The target is the lipoyl-binding domain-containing protein from Candidatus Buchananbacteria, possibly shown here as a single domain. The binder is an antibody Fv, a heavy-chain and a light-chain variable domain, and residues are numbered sequentially along each chain shown.

Target sequence: MIGQQGNFIWAIIPRYKRKVRPAPSSGKFIPRRQLLEPVAEKDIVAELIGADEKHELISAQWTGVVLTIAPPSQMQAGQKMYTIGIPV

Starting binder, heavy chain then light chain: VH: QVQLVQSGAEVKKPGASVKLSCKASGFTFKRSIISWVRQAPGQGLEWMGEILMALGSTNYAQKFQGRVTITADTSTSTAYMELSSLRSEDTAVYYCARNLVGQDSEEDQPYALGLDSWGQGTLVTVSS VL: DIQMTQSPSSLSASVGDKVTITCHASQGISSYLAWYQQKPGKAPKPLIYAASNLASGVPSRFSGGGSGADYTLTISSLQPEDFATYYCQQLYSSPWTFGQGTKVEIK

Backbone model:
């Protein structure tokens, strides 16, 4: 299913900026938010657990809405963790 | 577990307004989308509009633009729909329903999937 | 607005029959289509999402198909509890319009 003009998100949030957050490091990704959850700047969105089992807390850089978020999974640095929609 | 419980039946005169409530339980209200759908006696379903709780933003069918207002109170997990300037053709059962949302791992945006949970309906009768 | 036209508007069938209902959109909707079942005096109940995915708890005798602008709901062997009115709804372009409904009656 390809995102096109007219699907739900385009209709109810007609103007927004989309910000992709790539993983800063490799590790086990644990989402702490769910689809369409509102988040504020600095809110914890996820964790990455590295090889030493050290937790890296991933904070939102913008206030907005979670548009996508990966399921629990092993991630490599640079892999997409989530996307935030910021109303304009 | 998921429930949407609507307010009771209303009888109104033409020109009046009605405000209906829809109390949600069994799911995370703040990340939900609530639609309002009506059905006149013996007729089909008509989508009126919806609200995205995360932003409080709304989208209305053009037919109702200017007469319908959808709001919500996240502290009580309750959505509201107000319809003004009522006419006899507004006589209908009004439903609230949750619009289910999914995502594709390859897309940067969610998709609306359909109304997975419905309230029991509220009959609004508009008569002189 | 995308118009949704169901065919037939009504049909009569016997228990055990195969029933097919079609839904035609006024433009392509990329499988953003849901089906609902409604019995008198009750709220609609979801059957199918995204053209072909069964909603939770829906019997396997229900199936959905189609693409582009043309979609079908099939009941492979009609049961007594399936006598109801069925609606399609597109979720491609707001407003999320419904078809006019198809009433399935006992023969």
């Amino acid at each position: 299913m390809i995102g096109q003009q007219g699907n739900f998100i385009w209709a109810i949030i007609p103007r927004y900026k989309r910000k992709v957050r790539p993983a800063p490091s490799s590790g086990k990704f644990i989402p702490r938010r769910q689809l369409l959850e509102p988040v504020a700047e600095k809110d914890i969105v996820a964790e990455l657990i590295g090889a030493d089992e050290k937790h890296e807390l991933i904070s939102a850089q913008w206030t907005g809405v979670v548009l996508t978020i990966a399921p629990p999974s092993q991630m490599q640095a640079g892999q997409k963790m989530y996307t935030i929609g910021i109303p304009v | 577990q998921v429930q949407l419980v609507q307010s009771g039946a209303e009888v109104k005169k033409p020109g009046a307004s009605v405000k209906l409530s829809c109390k949600a339980s069994g799911f995370t209200f703040k990340r939900s989308i609530i639609s309002w759908v009506r059905q006149a006696p013996g007729q089909g379903l008509e989508w009126m509009g919806e609200i995205l709780m995360a932003l409080g933003s709304t989208n209305y069918a053009q037919k109702f633009q200017g007469r319908v207002t959808i709001t919500a109170d996240t502290s009580t997990s309750t959505a509201y729909m107000e319809l003004s300037s009522l006419r006899s053709e507004d006589t209908a059962v009004y439903y609230c329903a949750r619009n289910l949302v999914g995502q594709d791992s390859e897309e940067d945006q969610p998709y609306a999937l359909g109304l997975d949970s419905w309230g029991q309906g509220t009959l609004v009768t508009v008569s002189s | 607005d995308i118009q949704m036209t169901q065919s037939p508007s009504s049909l009569s069938a016997s228990v055990g029959d195969k029933v097919t209902i079609t839904c035609h959109a006024s433009q392509g909707i990329s499988s953003y289509l849901a089906w609902y079942q409604q019995k008198p005096g009750k709220a609609p109940k979801p059957l199918i999402y995204a053209a072909s995915n069964l909603a939770s708890g829906v019997p396997s005798r229900f199936s959905g198909g189609g693409s582009g602008a043309d979609y079908t709901l099939t009941i492979s062997s009609l049961q007594p509890e399936d006598f109801a009115t069925y609606y399609c709804q597109q979720l491609y372009s707001s407003p999320w319009t419904f078809g006019q409904g198809t009433k399935v009656e006992i023969k």

The site combines a short helix (target F8, I9, A11, I12), strand residues (R18, V20, L36, E37, P38, V65, L67, T68, I69, M81, T83, P87) and nearby loops (Q5 to N7, I13, R33 to L35, A70, K80). It is largely greasy, with charged residues around it: R18, R33 and K80 are basic, E37 acidic. Both the structures and the changes in binding described here come from computation; nothing has been measured. Each step edits the incumbent, the best design so far, and the starting binder is the first incumbent.

## Step 1: heavy-chain A112L

Heavy-chain A112 sits in CDR-H3, where its side chain rests against target F8 and its backbone hydrogen-bonds to target N7. The edit puts a larger nonpolar side chain there.

For the A112L variant, predicted affinity for the target rises relative to the incumbent, and the edit is carried forward. L112 keeps the contact with F8 but loses the backbone bond to N7, which heavy-chain Q109 now contacts and hydrogen-bonds instead. The likely reason is that leucine offers F8 more nonpolar surface than alanine does.

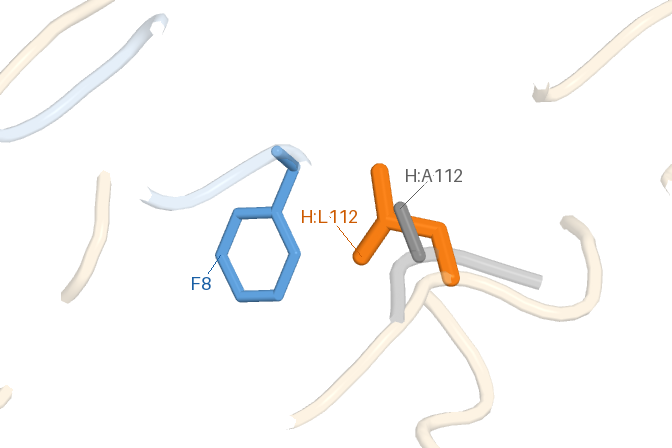
Close-up of heavy-chain A112L beside target F8, with the old side chain in gray, the new one in orange and the target in blue. Dashes in these pictures mark polar contacts in a single prediction; the description keeps to bonds found in a majority of the models.

## Step 2: heavy-chain I33V/S105F/E107T/Q109R

In CDR-H1, I33 touches target F8 and L36. The other three edits are in CDR-H3: S105 only grazes target K80, E107 only grazes R18, and Q109 contacts and hydrogen-bonds N7.

As for I33V/S105F/E107T/Q109R on this binder, the model has it binding the target more tightly, so all four edits join the incumbent. F105 now covers target T68, I69 and A70, and its backbone hydrogen-bonds to K80. V33 keeps F8 but not L36, and T107 still only grazes R18. R109 reaches target M1 and N7, though it sits near R18, another positive charge. The new aromatic surface at 105 is a plausible source of the gain, but the four edits were not separated.

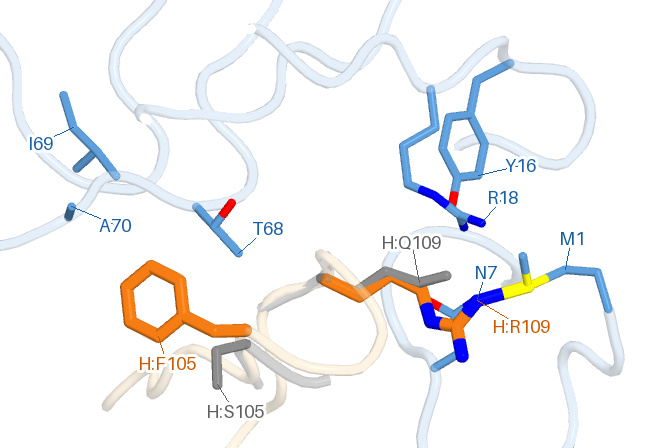
Close-up of heavy-chain Q109R and S105F, with target M1, N7, Y16, R18, T68, I69 and A70.

## Step 3: heavy-chain L55A/S57G/T58I with light-chain S94T

Three edits fall in CDR-H2. L55 lies against target I13 and P87, S57 contacts I12, and T58 just reaches I12. In CDR-L3, light-chain S94 grazes target A11.

The L55A/S57G/T58I and S94T mutant should, by prediction, bind the target less avidly than the incumbent, which stays in place. A55 touches only target Y16, and the other three new residues make no lasting contact. Heavy-chain K30, though unedited, loses its salt bridge with target E37. Alanine probably covers too little nonpolar surface where leucine sat, but the edits cannot be ranked against one another.

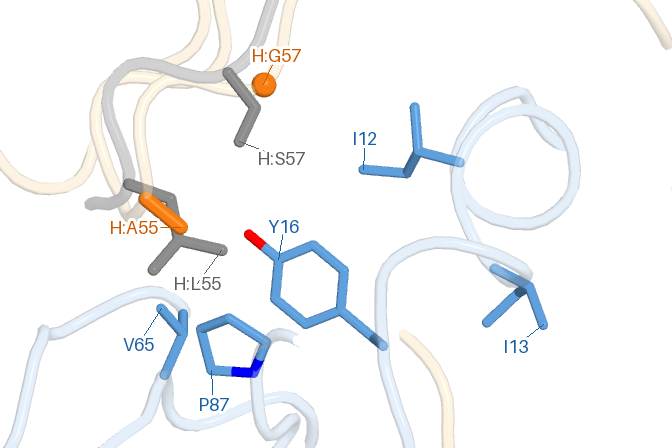
Close-up of heavy-chain L55A and S57G, with target I12, I13, Y16, V65 and P87.

## Step 4: heavy-chain L52Y/S57W/P110M with light-chain Y92T

L52 in CDR-H2 nestles among target I12, I13 and L36, and S57 contacts I12. P110 in CDR-H3 meets F8, I9, L36 and L67. Light-chain Y92 touches target Q5 and pairs with G6, backbone to backbone.

Assuming the binder acquires L52Y/S57W/P110M and Y92T, the complex is expected to be less stable, and the incumbent stands. The whole binding pose shifts. Y52 now meets only target I9, W57 adds P14 to I12, M110 gives up F8, and T92 hardly contacts the target. The K30 salt bridge with E37 is lost again. One reading is that the bulkier, more polar tyrosine does not replace leucine among these greasy residues, though any of the four edits could be responsible.

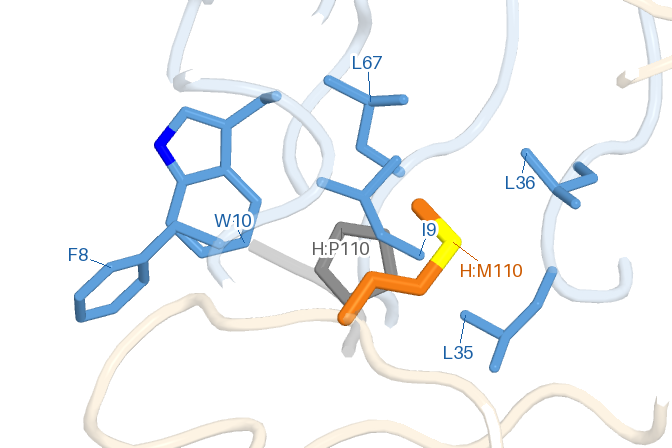
Close-up of heavy-chain P110M, with target F8, I9, W10, L35, L36 and L67.

## Step 5: heavy-chain L52M/N59M/F105I/R109H

In CDR-H2, L52 contacts target I12, I13 and L36, while N59 contacts A11 and I12. In CDR-H3, F105 covers T68, I69 and A70, and R109 touches M1 and N7 close to R18.

Model output for L52M/N59M/F105I/R109H: strongly impaired binding to the target. The incumbent is kept. M52 moves to target I9 and W10, M59 keeps only I12, and I105 merely skims the strand that F105 covered. H109 does gain contacts with F8 and R18, including a hydrogen bond to R18, yet this does not rescue the design. Losing the broad aromatic side chain at 105 probably contributes, alongside the changes at 52 and 59.

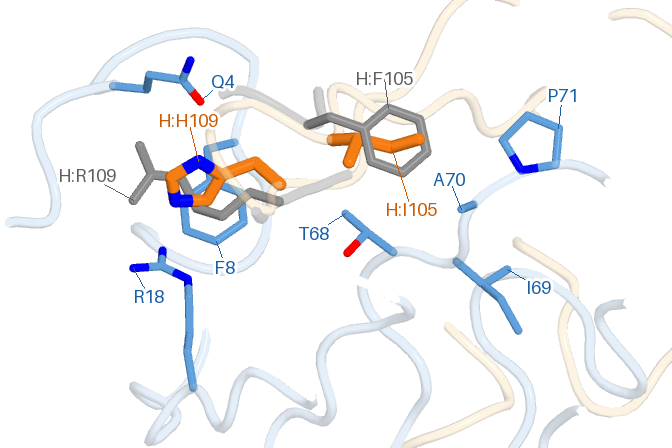
Close-up of heavy-chain R109H and F105I, with target Q4, F8, R18, T68, I69, A70 and P71.

## Step 6: heavy-chain R31P/D108M/R109F with light-chain L91D

R31 in CDR-H1 lies along target Q34, L36 and E37, with hydrogen bonds to Q34 and to the backbone of L35. D108 in CDR-H3 touches V20, K80 and T83 and forms a salt bridge with K80. R109 contacts M1 and N7, and light-chain L91 grazes G6.

When R31P/D108M/R109F and L91D are introduced, the modelled complex with the target is much weaker, so none of them is retained. P31 still touches Q34, L36 and E37, but without hydrogen bonds. M108 meets only T68. F109 gains a wide set of contacts around F8, W10 and L67, and D91 gains a backbone hydrogen bond to N7. The likely cost is polar: methionine has no charge to offer K80, and proline cannot replace arginine's hydrogen bonds.

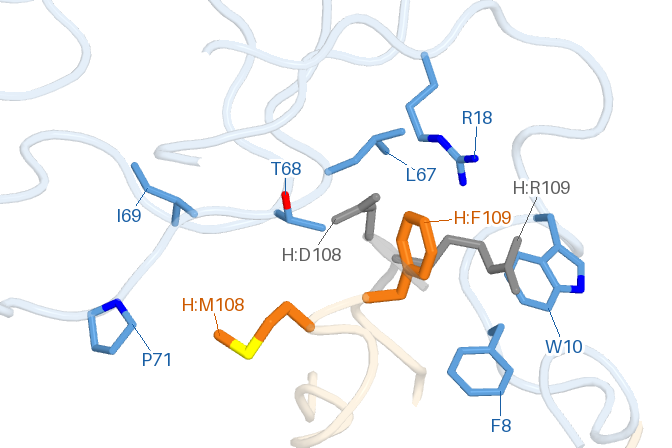
Close-up of heavy-chain R109F and D108M, with target F8, W10, R18, L67, T68, I69 and P71.

## Step 7: heavy-chain R31L

This step changes R31 alone, the CDR-H1 residue that contacts target Q34, L36 and E37 and hydrogen-bonds to Q34 and the L35 backbone.

For the R31L variant, computed affinity for the target falls relative to the incumbent, which remains unchanged. L31 still touches Q34 and E37, but L36 and both hydrogen bonds are gone, as is the neighbouring K30 salt bridge with E37. Leucine's side chain cannot hydrogen-bond, which probably explains much of the loss.

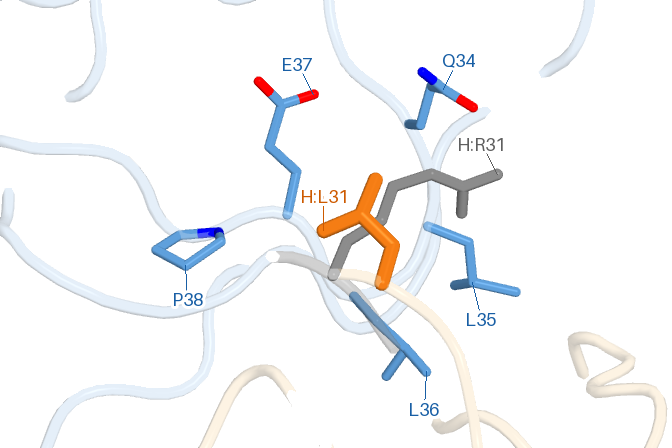
Close-up of heavy-chain R31L, with target Q34, L35, L36, E37 and P38.

## Step 8: heavy-chain S57N/T107E/D108W/P110A

S57 contacts target I12, and T107 grazes R18. D108 pairs with K80 and touches V20 and T83, while P110 meets F8, I9, L36 and L67.

As for S57N/T107E/D108W/P110A on this binder, it is predicted to bind the target more loosely, and the incumbent holds. N57 gains a hydrogen bond to the I12 backbone, and W108 spreads over T68, A70, K80, M81 and T83, but the salt bridge is lost. A110 keeps only F8. Together, the missing negative charge at 108 and the smaller side chain at 110 may outweigh the new contacts.

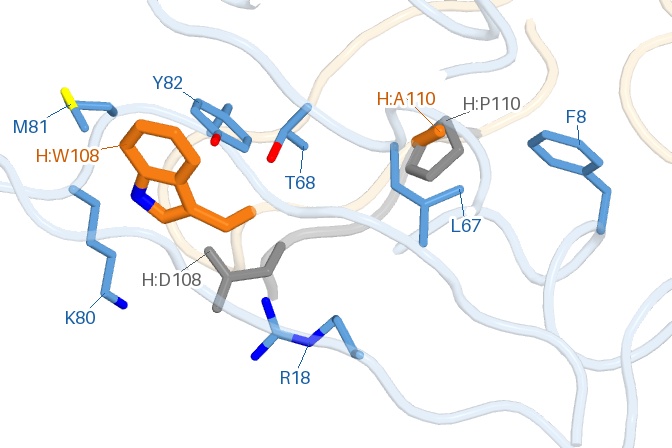
Close-up of heavy-chain D108W and P110A, with target F8, R18, L67, T68, K80, M81 and Y82.

## Step 9: heavy-chain Y111V

Heavy-chain Y111, in CDR-H3, makes only fleeting contact with target G6 and F8. The edit replaces its aromatic ring with a small nonpolar side chain.

The Y111V mutant should bind the target less avidly than the incumbent, according to the model, and is set aside. V111 makes no lasting contact. Elsewhere, K30 loses its salt bridge with E37 and V33 loses F8. Such slight direct contacts do not explain the drop; an indirect effect on the rest of the interface is possible.

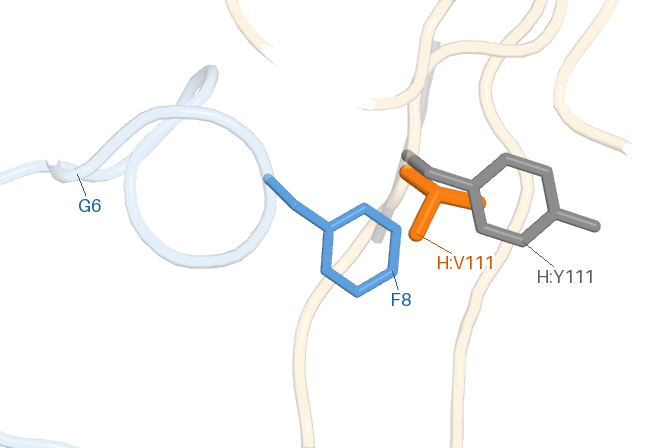
Close-up of heavy-chain Y111V, with target G6 and F8.

## Step 10: heavy-chain A54F

A54 is a small CDR-H2 residue resting against target P38 and V65. The edit swaps it for a large aromatic one.

Assuming the binder acquires A54F, the complex with the target is predicted to be less stable, and A54 stays. F54 turns to target F8, I9 and L36 and leaves P38 and V65, while K30 loses both P38 and its salt bridge with E37. Phenylalanine is probably too bulky for the place alanine occupies, even though its new contacts are nonpolar.

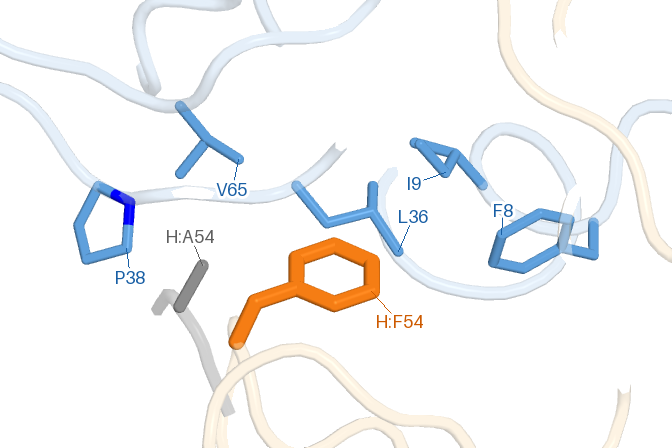
Close-up of heavy-chain A54F, with target F8, I9, L36, P38 and V65.

## Step 11: heavy-chain A54G/T58S/R109K with light-chain S93G

A54 again starts against target P38 and V65, T58 grazes I12, and R109 contacts M1 and N7. Light-chain S93 has no lasting contact with the target.

Model output for A54G/T58S/R109K and S93G: impaired predicted binding to the target. The incumbent is unchanged. G54 only brushes P38 and V65, K109 moves to target W10, and neither S58 nor G93 contributes. Glycine has no side chain with which to cover P38 and V65, a likely part of the loss, though R109K may matter too.

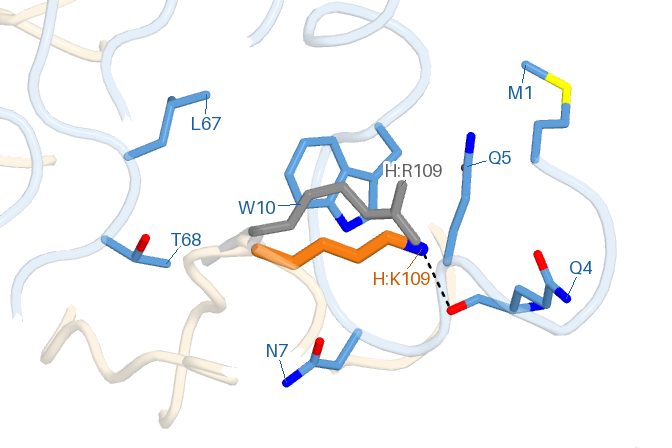
Close-up of heavy-chain R109K, with target M1, Q4, Q5, N7, W10, L67 and T68.

## Step 12: heavy-chain D104G

D104, in CDR-H3, comes only marginally near target T68. The edit removes its charged side chain.

When D104G is introduced, the modelled complex with the target is about the same, so the incumbent is retained. G104 is just as marginal. Nearby, Q103 gains a hydrogen bond to T68 and D108 one to T83, while V101 loses L35. A side chain that scarcely meets the target probably has little to lose.

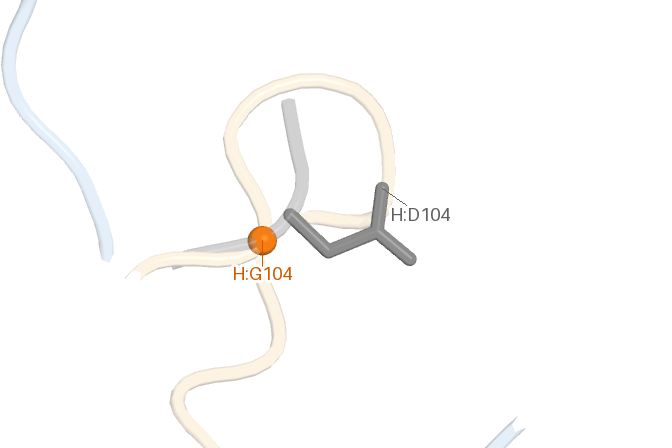
Close-up of heavy-chain D104G, with no target residue close enough to be drawn.

## Step 13: heavy-chain R31H/D108Y/P110M/Y111I

These edits alter R31, with its hydrogen bonds to Q34 and the L35 backbone; D108, with its salt bridge to K80; P110, set against F8, I9, L36 and L67; and the lightly placed Y111.

For the R31H/D108Y/P110M/Y111I variant, predicted affinity for the target falls far below that of the incumbent, which survives. The model cannot place this complex reliably, so its new contacts should not be read. Swapping aspartate for tyrosine does remove the negative charge facing K80, a possible contributor among four.

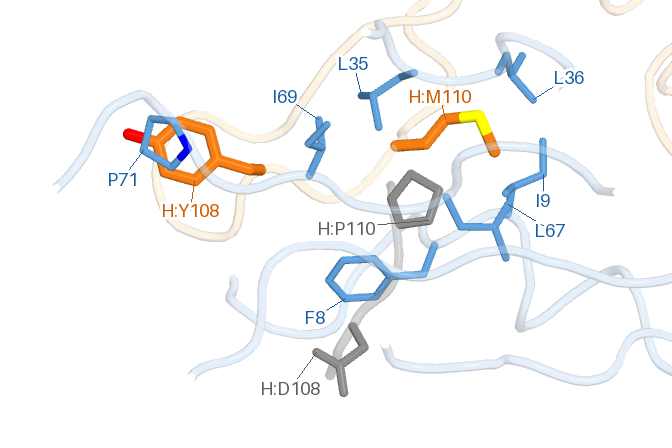
Close-up of heavy-chain P110M and D108Y, with target F8, I9, L35, L36, L67, I69 and P71.

## Step 14: heavy-chain R31Y/G102Y/D108E with light-chain W96Y

R31 and D108 start with the same polar contacts as before. G102 in CDR-H3 skims target L35, and light-chain W96 in CDR-L3 lies against F8.

As for R31Y/G102Y/D108E and W96Y on this binder, the model has it binding the target far more loosely; nothing is adopted. Y31 contacts Q34, L36, E37 and P38 and hydrogen-bonds to E37. E108 keeps the salt bridge with K80 but loses its other contacts, while Y102 and light-chain Y96 make no lasting ones. The lost aromatic contact with F8 may be part of the cost, but the edits remain entangled.

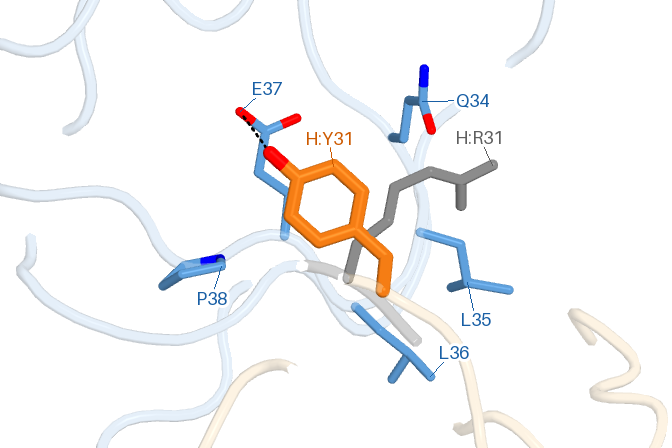
Close-up of heavy-chain R31Y, with target Q34, L35, L36, E37 and P38.

## Step 15: heavy-chain E50T/L52H/D104G with light-chain S94D

E50 and L52, both in CDR-H2, contact target I12, and L52 also reaches I13 and L36. D104 grazes T68, and light-chain S94 grazes A11.

The E50T/L52H/D104G and S94D mutant should bind the target far less avidly than the incumbent, by the model's estimate, and is dropped. The pose shifts: H52 meets only I9, T50 and D94 lose lasting contact, and G104 stays marginal. Histidine is more polar than leucine and probably suits this greasy patch poorly.

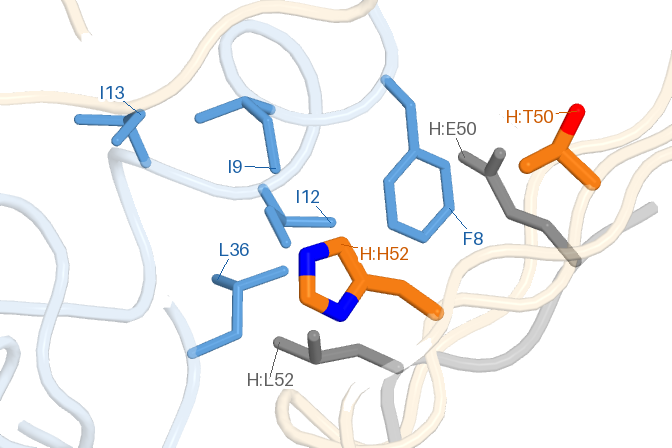
Close-up of heavy-chain L52H and E50T, with target F8, I9, I12, I13 and L36.

## Step 16: light-chain Y32F

Light-chain Y32, in CDR-L1, just reaches target G6. The edit removes its hydroxyl and keeps the aromatic ring.

Assuming the binder acquires Y32F, the complex with the target is predicted to be more stable, and this variant becomes the incumbent. F32 itself makes no lasting contact. Elsewhere, heavy-chain S57 gains a hydrogen bond to the I12 backbone and F105 extends onto K80 and M81, while D108 loses some contact with K80. These shifts fit a gain, but why this edit would cause them is unclear.

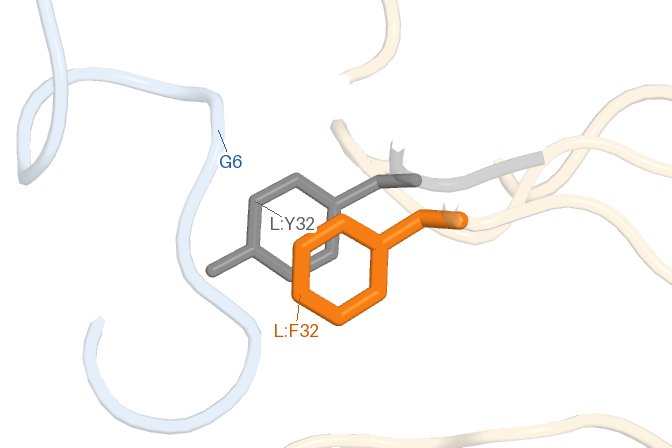
Close-up of light-chain Y32F, with target G6.

## The final design

The best design overall is the one from step 16. It carries heavy-chain I33V/S105F/E107T/Q109R/A112L and light-chain Y32F, and its predicted binding is far better than that of the starting binder.

Final binder, heavy chain then light chain: VH: QVQLVQSGAEVKKPGASVKLSCKASGFTFKRSVISWVRQAPGQGLEWMGEILMALGSTNYAQKFQGRVTITADTSTSTAYMELSSLRSEDTAVYYCARNLVGQDFETDRPYLLGLDSWGQGTLVTVSS VL: DIQMTQSPSSLSASVGDKVTITCHASQGISSFLAWYQQKPGKAPKPLIYAASNLASGVPSRFSGGGSGADYTLTISSLQPEDFATYYCQQLYSSPWTFGQGTKVEIK

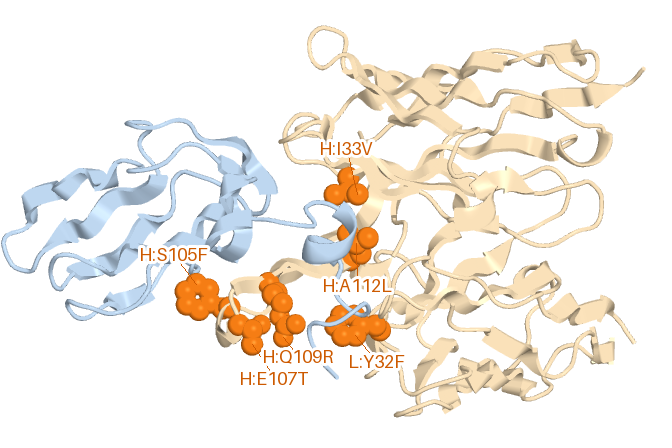
The whole final complex, with the target in pale blue, the binder in pale orange and the side chains that differ from the start as orange spheres.

## What this target wants from a binder

The predictions favor a nonpolar CDR-H2 and CDR-H3 over the greasy centre, framed by a few well-placed charges. At heavy-chain 112, leucine against target F8 is favored over alanine, on the evidence of a single edit. At 105, phenylalanine over T68, I69 and A70 looks useful, but it arrived with three other edits, and its replacement by isoleucine was also part of a group.

Leucine at 52 and proline at 110 are best kept: every variant that changed either was predicted weaker, always in combination. Leucine at 55 has the same support from one group. Position 54 wants something small but not absent. Phenylalanine alone was unfavorable, and glycine was part of a weaker group.

Arginine at 31 should stay, since leucine alone weakened the predicted binding and proline, histidine and tyrosine all appeared in much weaker groups. Aspartate at 108 faces K80 and R18, and no group that replaced it did well, even with glutamate. K30 was never edited, but its salt bridge with E37 disappeared in most of the weaker variants, so it is worth protecting.

Contact counts alone can mislead: Y111 hardly meets the target, yet valine there was unfavorable, while D104 tolerated glycine. The predictions advise against polar replacements at 52, uncharged ones at 108, and bulk at 54.